Q: The target is holo-[acyl-carrier-protein] synthase from Enterococcus faecalis, and the binder is a nanobody. What are the two sequences, numbered straight along each chain?

A: Target: MIKGIGIDAVELSRIKPIVEKQGSFIQRVLTPNELTLFEKLSTKRQIEFLAGRFACKEAFSKAWGTGIGKVGLQDIEVLTEKTGAPYVANSPHNGKVFVSITHTETMAIAQIVLESE
Starting nanobody: EVQLLESGGGLVQPGGSLRLSCAASGRTSNMRVTGWFRQAPGKGREFVATIQVEGGGTYYGDSVKGRFTISRDNSKNTAYLQMNSLRAEDTAVYYCAAVVPLGNTGIVVLVKRYWGQGTQVTVSS

Modelled complex:
Amino acid sequence: MIKGIGIDAVELSRIKPIVEKQGSFIQRVLTPNELTLFEKLSTKRQIEFLAGRFACKEAFSKAWGTGIGKVGLQDIEVLTEKTGAPYVANSPHNGKVFVSITHTETMAIAQIVLESE
Amino acid sequence: EVQLLESGGGLVQPGGSLRLSCAASGRTSNMRVTGWFRQAPGKGREFVATIQVEGGGTYYGDSVKGRFTISRDNSKNTAYLQMNSLRAEDTAVYYCAAVVPLGNTGIVVLVKRYWGQGTQVTVSS
Repeated sequence: MIKGIGIDAVELSRIKPIVEKQGSFIQRVLTPNELTLFEKLSTKRQIEFLAGRFACKEAFSKAWGTGIGKVGLQDIEVLTEKTGAPYVANSPHNGKVFVSITHTETMAIAQIVLESE
Repeated sequence: EVQLLESGGGLVQPGGSLRLSCAASGRTSNMRVTGWFRQAPGKGREFVATIQVEGGGTYYGDSVKGRFTISRDNSKNTAYLQMNSLRAEDTAVYYCAAVVPLGNTGIVVLVKRYWGQGTQVTVSS
């Protein structure tokens, strides 16, 4: 049974100055393990990564909606398969979690589906 | 399928230490992350710590940072939680968990979290 669906889009132009100035927002959004992945990337890829992870965590919050308690950005951890595909490594949801993240030239888009089980 | 078996729980005095083990068996080749959650009586399940199967990256809940250390022996498919400086509020059933992809189309990844049966940790003077 689907318990929630969320989608979010983040403009890369909002993220670019944060990455270039190494702003505190980066550590607010990314867990330490996500930051390790982020630090290995070129600046262009870092902008896409941060935008994608932020969109993903916002999408999760929308899917979680009426779930138990508040969900912080550090409560959701999204790691990367060897294929490059994202997966939710940790979250407050106990059931199945589906994730997809994509980019255009101007934005990152993420979708989350939460299933019971 | 993945099966998880916890061990190492028990009774300990405040300030003491315990080491929990979680042995994984079954179809473990796709397992990505192992970790620990805990549940105190009358409370919801709380995140404690995770470790990546590959690369060994760790992540801790705020209430246990600096006191607990998660580690893994890949040759034994076993994760460990070293718990030091234990406090009364650490009293809980500790559950091992493992995150496994069930589907991966290259675009969408579905994960499921598997659970052990739990081991009791009691911190009492």
The structures are computed, and "better" or "worse" here reflects predicted interface quality, not measured affinity.

Q: Take the starting design as the reference. The first variant changes V to T at position 109, in CDR3. V109 lies against target A85, P86 and Y87, and its backbone pairs with that of target V99. What does the swap do?

A: It is predicted to improve binding, so T109 is carried into the reference. The backbone pairing with V99 stays, T109 still touches Y87, and its side chain now hydrogen-bonds to the backbone of target P86. A likely reason is that threonine brings a hydroxyl where valine has only hydrocarbon.

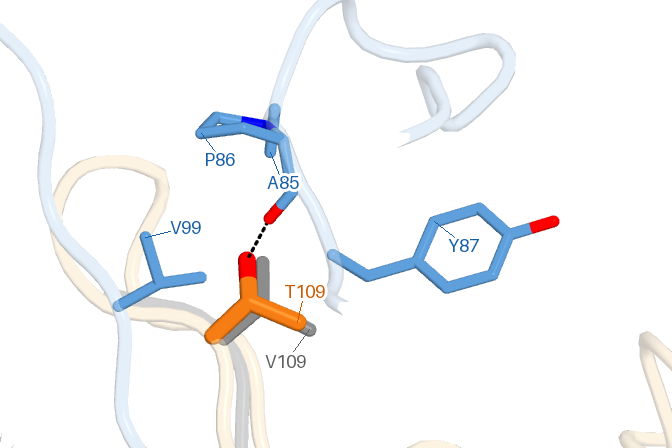
V to T at position 109, with target A85, P86, Y87 and V99; the old side chain is gray, the new one orange and the target blue. Dashes in these pictures mark polar contacts in a single prediction; the text follows the consensus of the predictions, so the two can differ.

Q: Next is G to S at position 57, in CDR2. G57 only grazes target N33. Does a small polar side chain matter there?

A: This variant ranks far worse, and the reference stands. The model finds no trustworthy placement for it, so there are no new contacts to read. Glycine's slight contact doesn't explain so large a drop; perhaps the site has little room for any side chain.

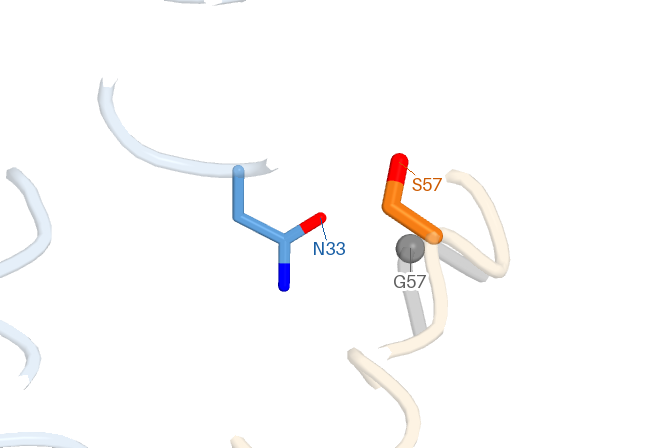
G to S at position 57, beside target N33.

Q: What about a CDR2 pair, Q to K at position 52 and Y to W at position 59? Q52 rests on target L79. Y59 touches target T31 and P32, and its side chain hydrogen-bonds to both the backbone and the side chain of target Q74.

A: Together they are predicted to impair binding badly, and neither is kept. The predicted complex is too uncertain to assign contacts. Tryptophan is bulkier than tyrosine and lacks its hydroxyl, which may cost the Q74 bonds, but the pair can't be separated here.

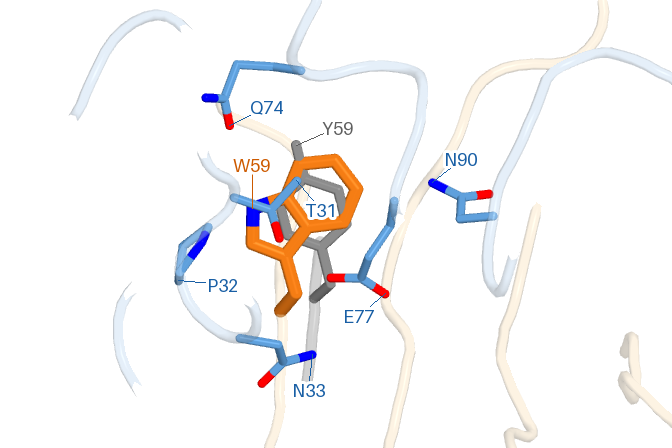
Y to W at position 59, with target T31, P32, N33, Q74, E77 and N90.

Q: The next variant makes three swaps: G to A at position 57, V to F at position 99 and R to V at position 113. G57 brushes N33, V99 lightly meets target V88 and A89, and the R113 side chain hydrogen-bonds to the backbone of target S91 and H93. How does it rank?

A: Far worse than the reference, which is unchanged. Again no dependable interface is predicted. Valine cannot replace arginine's side-chain hydrogen bonds, a plausible part of the loss, though any of the three swaps could be responsible.

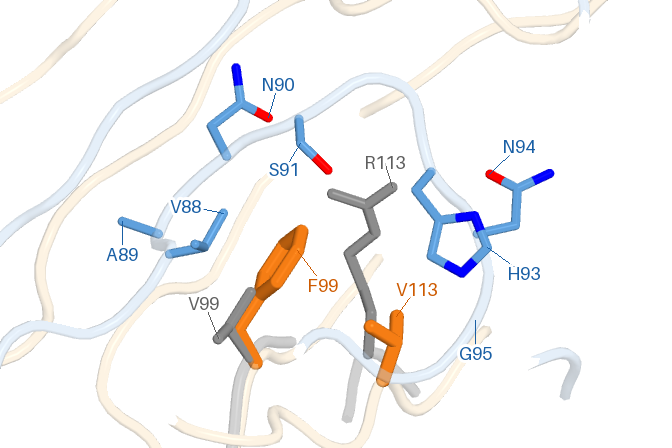
V to F at position 99 and R to V at position 113, laid onto the earlier design's pose, with target V88, A89, N90, S91, H93, N94 and G95.

Q: Now two CDR3 swaps: P to V at position 101 and V to W at position 108. P101 has a marginal contact with target E81, while V108 sits on target F98. What happens?

A: The variant ranks better, and both swaps join the reference. V101 still meets E81 only lightly and W108 stays on F98, while R113 gains a hydrogen bond to target N94. Tryptophan's larger aromatic surface may suit F98, but the two swaps aren't tested apart.

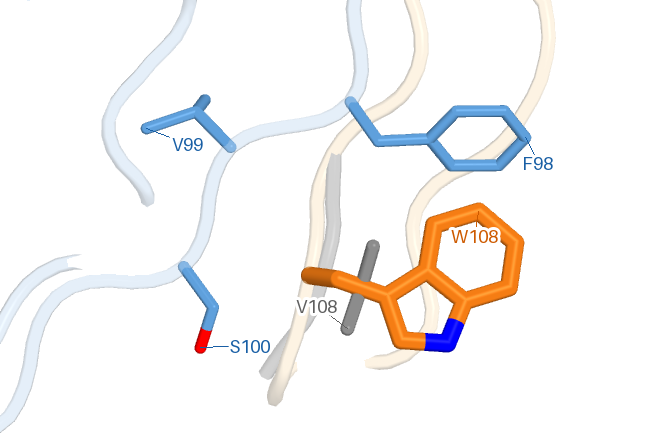
V to W at position 108, with target F98, V99 and S100.

Q: Another triple: R to K at position 32, G to Y at position 57 and V to A at position 111. R32, in CDR1, touches target E81 and Y87 and forms a salt bridge with E81. G57 grazes N33. V111, in CDR3, covers target Y87 and V88 and pairs through its backbone with V97. Does this help?

A: It is predicted to impair binding, so the reference stays. K32 keeps the arginine's contacts and salt bridge, and Y57 hydrogen-bonds to target K40. A111 keeps the backbone pairing but loses Y87 and V88, as expected of a smaller side chain. Elsewhere, E54 gains contact with target K82, V99 with A89 and V101 with E81, while F47 loses N90, Y59 loses T31 and T58 loses its backbone bond to N33. The blame can't be assigned to one swap.

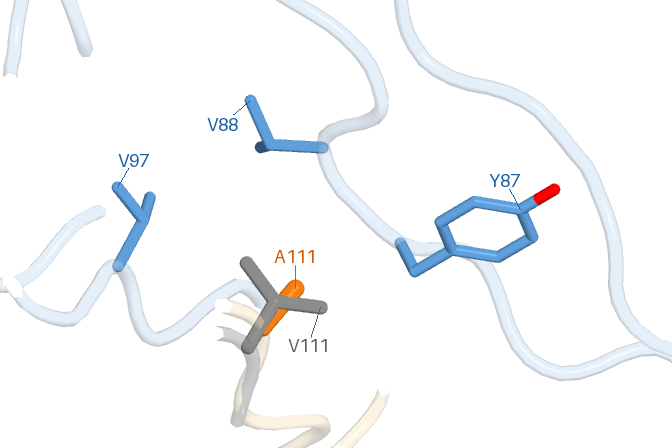
V to A at position 111, with target Y87, V88 and V97.

Q: What if R becomes S at position 32 while T becomes E at position 109? R32 has its salt bridge with E81; T109 has its side-chain bond to the P86 backbone and its contact with Y87.

A: That variant ranks far worse and is dropped. No reliable arrangement emerges, so the new contacts are unknown. Serine has no charge to offer E81, which may contribute, but the glutamate swap comes with it.

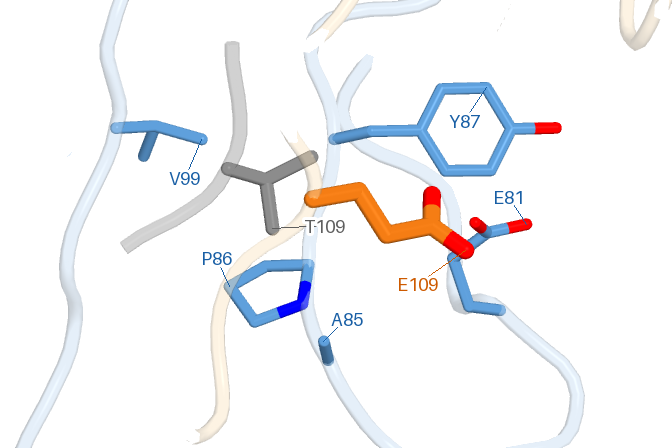
T to E at position 109, laid onto the earlier design's pose, with target E81, A85, P86, Y87 and V99.

Q: A single CDR1 swap follows, V to Y at position 33. V33 has light contact with target Y87 and A89. Could an aromatic ring do more?

A: Not by this prediction: binding is strongly impaired, and V33 remains in the reference. The model gives no interface worth interpreting. Tyrosine is much larger than valine, so crowding is a reasonable suspicion.

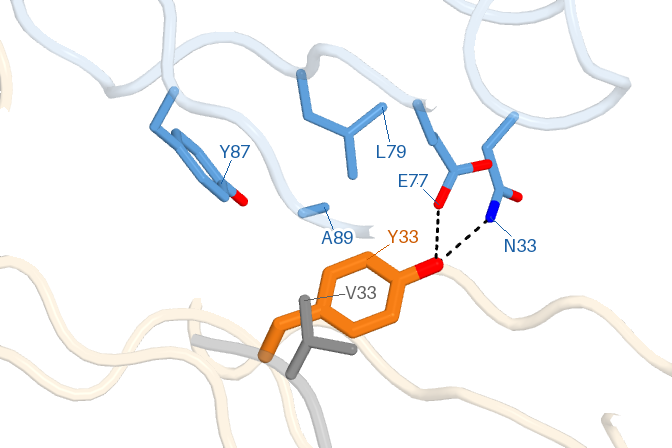
V to Y at position 33, with target N33, E77, L79, Y87 and A89.

Q: Consider three neighbors in CDR2: G to V at position 57, T to S at position 58 and Y to L at position 59. G57 grazes N33, T58 bonds to N33 through its backbone, and Y59 holds T31, P32 and Q74. Where does this variant land?

A: Far below the reference, which is kept. V57 and S58 only skim N33, and T58's backbone bond is gone. L59 retains P32 alone; it has no polar group to bond with Q74, a likely part of the loss. R32 no longer lies close against E81, F47 loses N90, and R113 loses the H93 backbone. Gains by E54 at K82, V99 at A89 and V101 at E81 don't make up for this.

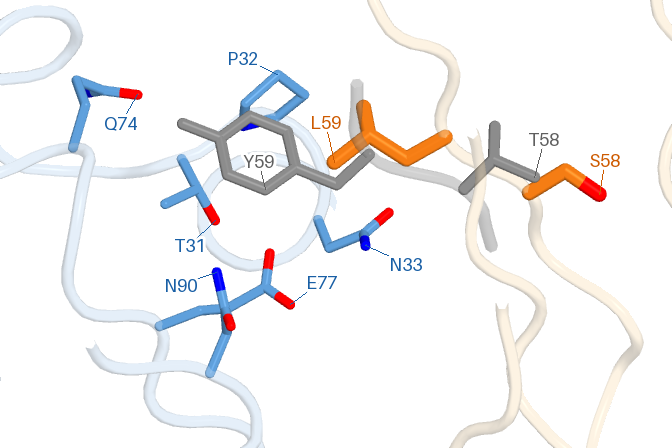
Y to L at position 59 and T to S at position 58, with target T31, P32, N33, Q74, E77 and N90.

Q: Next, V to W at position 33, Y to S at position 59 and V to L at position 111. The old residues are V33 near Y87 and A89, Y59 on T31, P32 and Q74, and V111 on Y87 and V88 with its backbone paired to V97. What is the verdict?

A: Much worse, with nothing carried forward. The predicted complex is not settled enough to show replacement contacts. Serine is far smaller than tyrosine and may leave T31 and P32 uncovered, but all three swaps are possible causes.

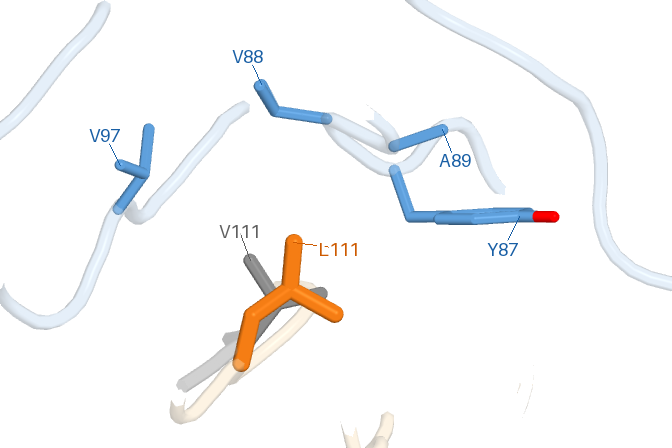
V to L at position 111, with target Y87, V88, A89 and V97.

Q: And I to M at position 107, in CDR3, on its own? I107 hydrogen-bonds to target S100 through its backbone.

A: It ranks about the same, so the reference keeps I107. M107 makes the same backbone bond, although R32 loses its close contact with E81. Since the recorded contact is through the backbone, trading one hydrophobic side chain for another may matter little.

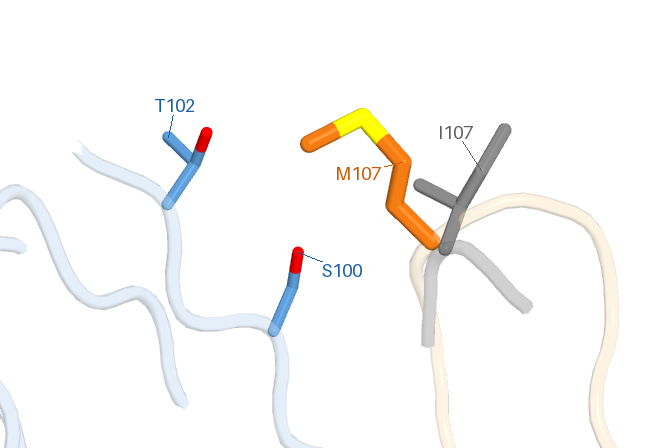
I to M at position 107, with target S100 and T102.

Q: Three more CDR3 swaps: V to I at position 101, N to G at position 104 and R to W at position 113. V101 touches E81 lightly; N104 skirts target E81, T83 and A85; R113's side chain bonds to the S91 and H93 backbones and to N94. Is this an advance?

A: No, binding is predicted to be greatly impaired, and the reference holds. There is no clear interface to compare. Tryptophan lacks arginine's positive charge and is a poor stand-in for its several hydrogen bonds, though the other swaps may also contribute.

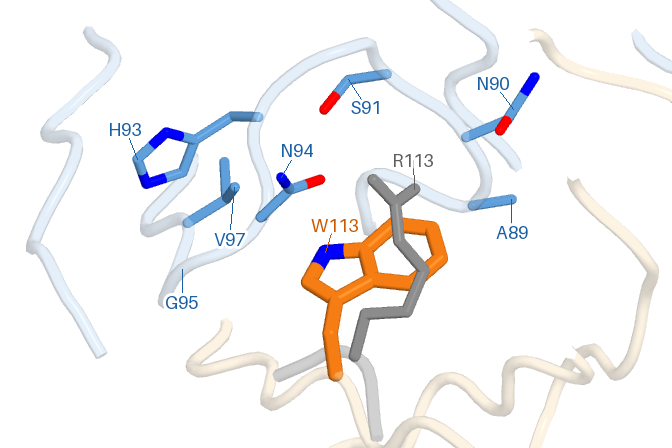
R to W at position 113, laid onto the earlier design's pose, with target A89, N90, S91, H93, N94, G95 and V97.

Q: How about Y to H at position 59, L to M at position 110 and R to T at position 113? Y59 has T31, P32 and Q74; L110 sits on target K96 and F98; R113 bonds to S91, H93 and N94.

A: The trio ranks far worse and is set aside, again without a credible binding arrangement. Threonine is shorter than arginine and may not reach the same partners, but the result cannot be pinned on position 113 alone.

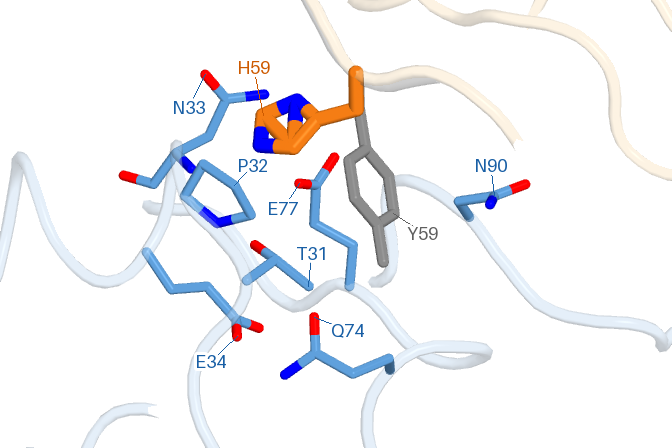
Y to H at position 59, laid onto the earlier design's pose, with target T31, P32, N33, E34, Q74, E77 and N90.

Q: Now N to D at position 104, L to A at position 110 and K to D at position 112, all in CDR3. N104 skirts E81, T83 and A85; L110 covers K96 and F98; K112 lies against K96 and forms a salt bridge with target E117. Which way does it go?

A: The variant is predicted to improve binding, and all three swaps enter the reference. D104 has no lasting target contact, and A110 keeps only F98. D112 stays on K96 and now forms a salt bridge with it; an acid opposite a lysine is a plausible gain over two like charges. V101 gains E81 and Y87, and W108 gains V99, while R113 loses its bonds to H93 and N94. The swaps' separate effects are unknown.

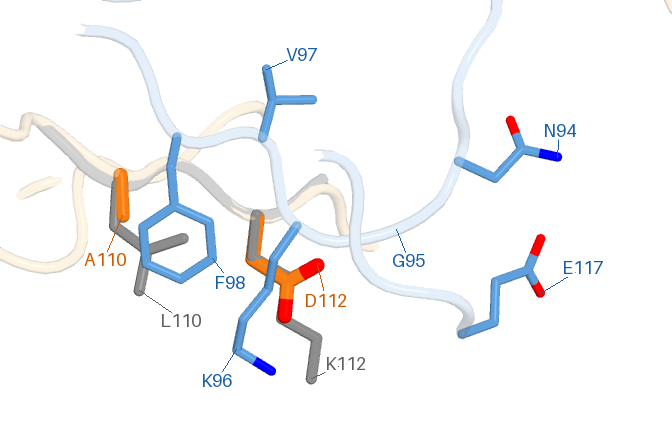
K to D at position 112 and L to A at position 110, with target N94, G95, K96, V97, F98 and E117.

Q: Try G to S at position 57, I to F at position 107 and D to K at position 112. G57 grazes N33, I107 has its backbone bond to S100, and D112 has its salt bridge with K96. What changes?

A: The ranking falls a long way, and the reference stays put. S57 still only grazes N33, and F107 keeps the backbone bond. K112 touches K96 without a salt bridge, as like charges would suggest. R113 regains N94, but V33 loses A89, F47 loses N90 and V101 loses E81. No single swap can be held responsible.

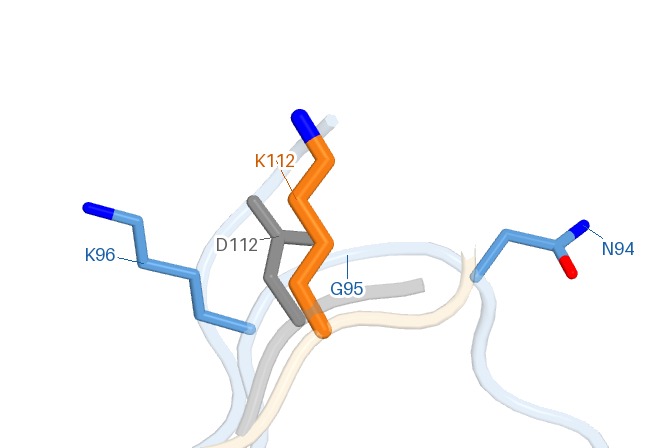
D to K at position 112, with target N94, G95 and K96.

Q: What of G to L at position 57, T to H at position 58 and T to I at position 109? G57 and T58 both touch N33 lightly. T109 meets P86 and Y87, bonds to the P86 backbone through its side chain, and pairs its backbone with V99.

A: This one also ranks far worse and is not adopted. L57 reaches target N33, T36 and L37, and H58 stays marginal. I109 keeps the V99 pairing and touches A85 and Y87, but it has no polar group to replace the P86 bond, a likely cost. Q52 gains a hydrogen bond to Y87, while V33 loses A89, F47 loses N90 and Y59 loses T31.

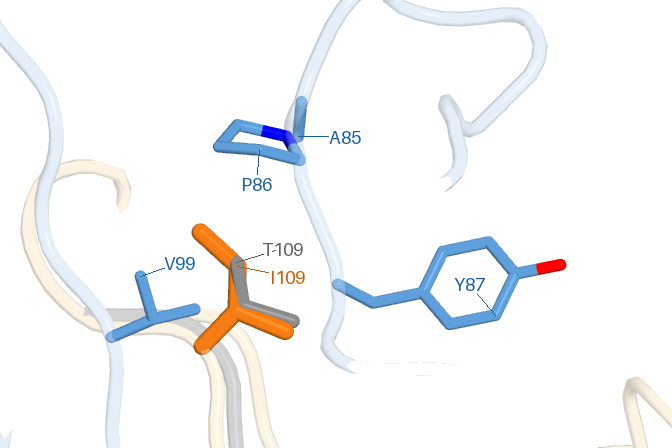
T to I at position 109, with target A85, P86, Y87 and V99.

Q: Consider Y to F at position 59, alone. Y59 touches T31 and P32, and its side chain bonds to Q74's backbone and side chain. Is the ring enough?

A: Apparently not: the variant ranks far worse, and Y59 stays. The binder settles differently on the target, and F59 has no stable contact there. R32 loses its close contact with E81, V33 loses A89 and V111 loses V88. The swap removes only the hydroxyl, so losing the Q74 bonds is the likeliest trigger.

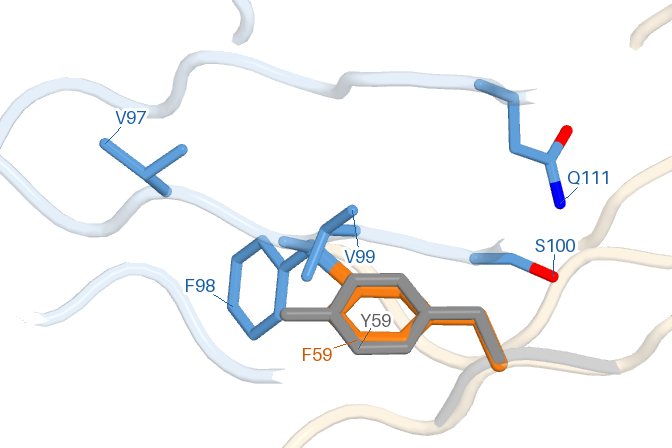
Y to F at position 59, with the old binder laid onto the new pose and target V97, F98, V99, S100 and Q111.

Q: Which design is best overall?

A: The reference with T109, V101, W108, D104, A110 and D112. It ranks far better than the starting design, with a confidently predicted interface.
Best design: EVQLLESGGGLVQPGGSLRLSCAASGRTSNMRVTGWFRQAPGKGREFVATIQVEGGGTYYGDSVKGRFTISRDNSKNTAYLQMNSLRAEDTAVYYCAAVVVLGDTGIWTAVDRYWGQGTQVTVSS

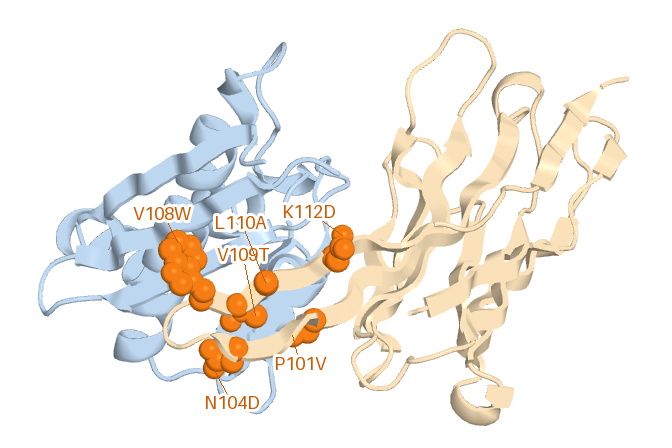
The whole complex, target pale blue and binder pale orange, with side chains that differ from the start as orange spheres.

Q: What, then, does this target want from a binder?

A: The predictions favor a CDR3 strand paired with target V97 and V99, supported by CDR1 and CDR2. The firmest lessons come from single swaps. Keep tyrosine at position 59, where both ring and hydroxyl seem to be needed by T31, P32 and Q74; no replacement tried there ranks well. Keep glycine at position 57, since every variant with a side chain there ranks worse, serine even on its own. Keep a compact valine at position 33, near A89, and avoid large aromatics. Prefer threonine to valine at position 109, for the P86 backbone.

Other lessons are less certain because swaps came together. Tryptophan at position 108 appears to suit the hydrophobic patch around F98, and an acid at position 112 suits K96, where a lysine looks poorly matched. A positive charge at position 32 faces E81, and arginine at position 113 serves the polar stretch around N90 and S91; variants that drop either charge rank far worse. Valine at position 111 covers Y87 and V88, and neither alanine nor leucine appears in a better variant. Position 107 works mainly through its backbone and tolerates methionine.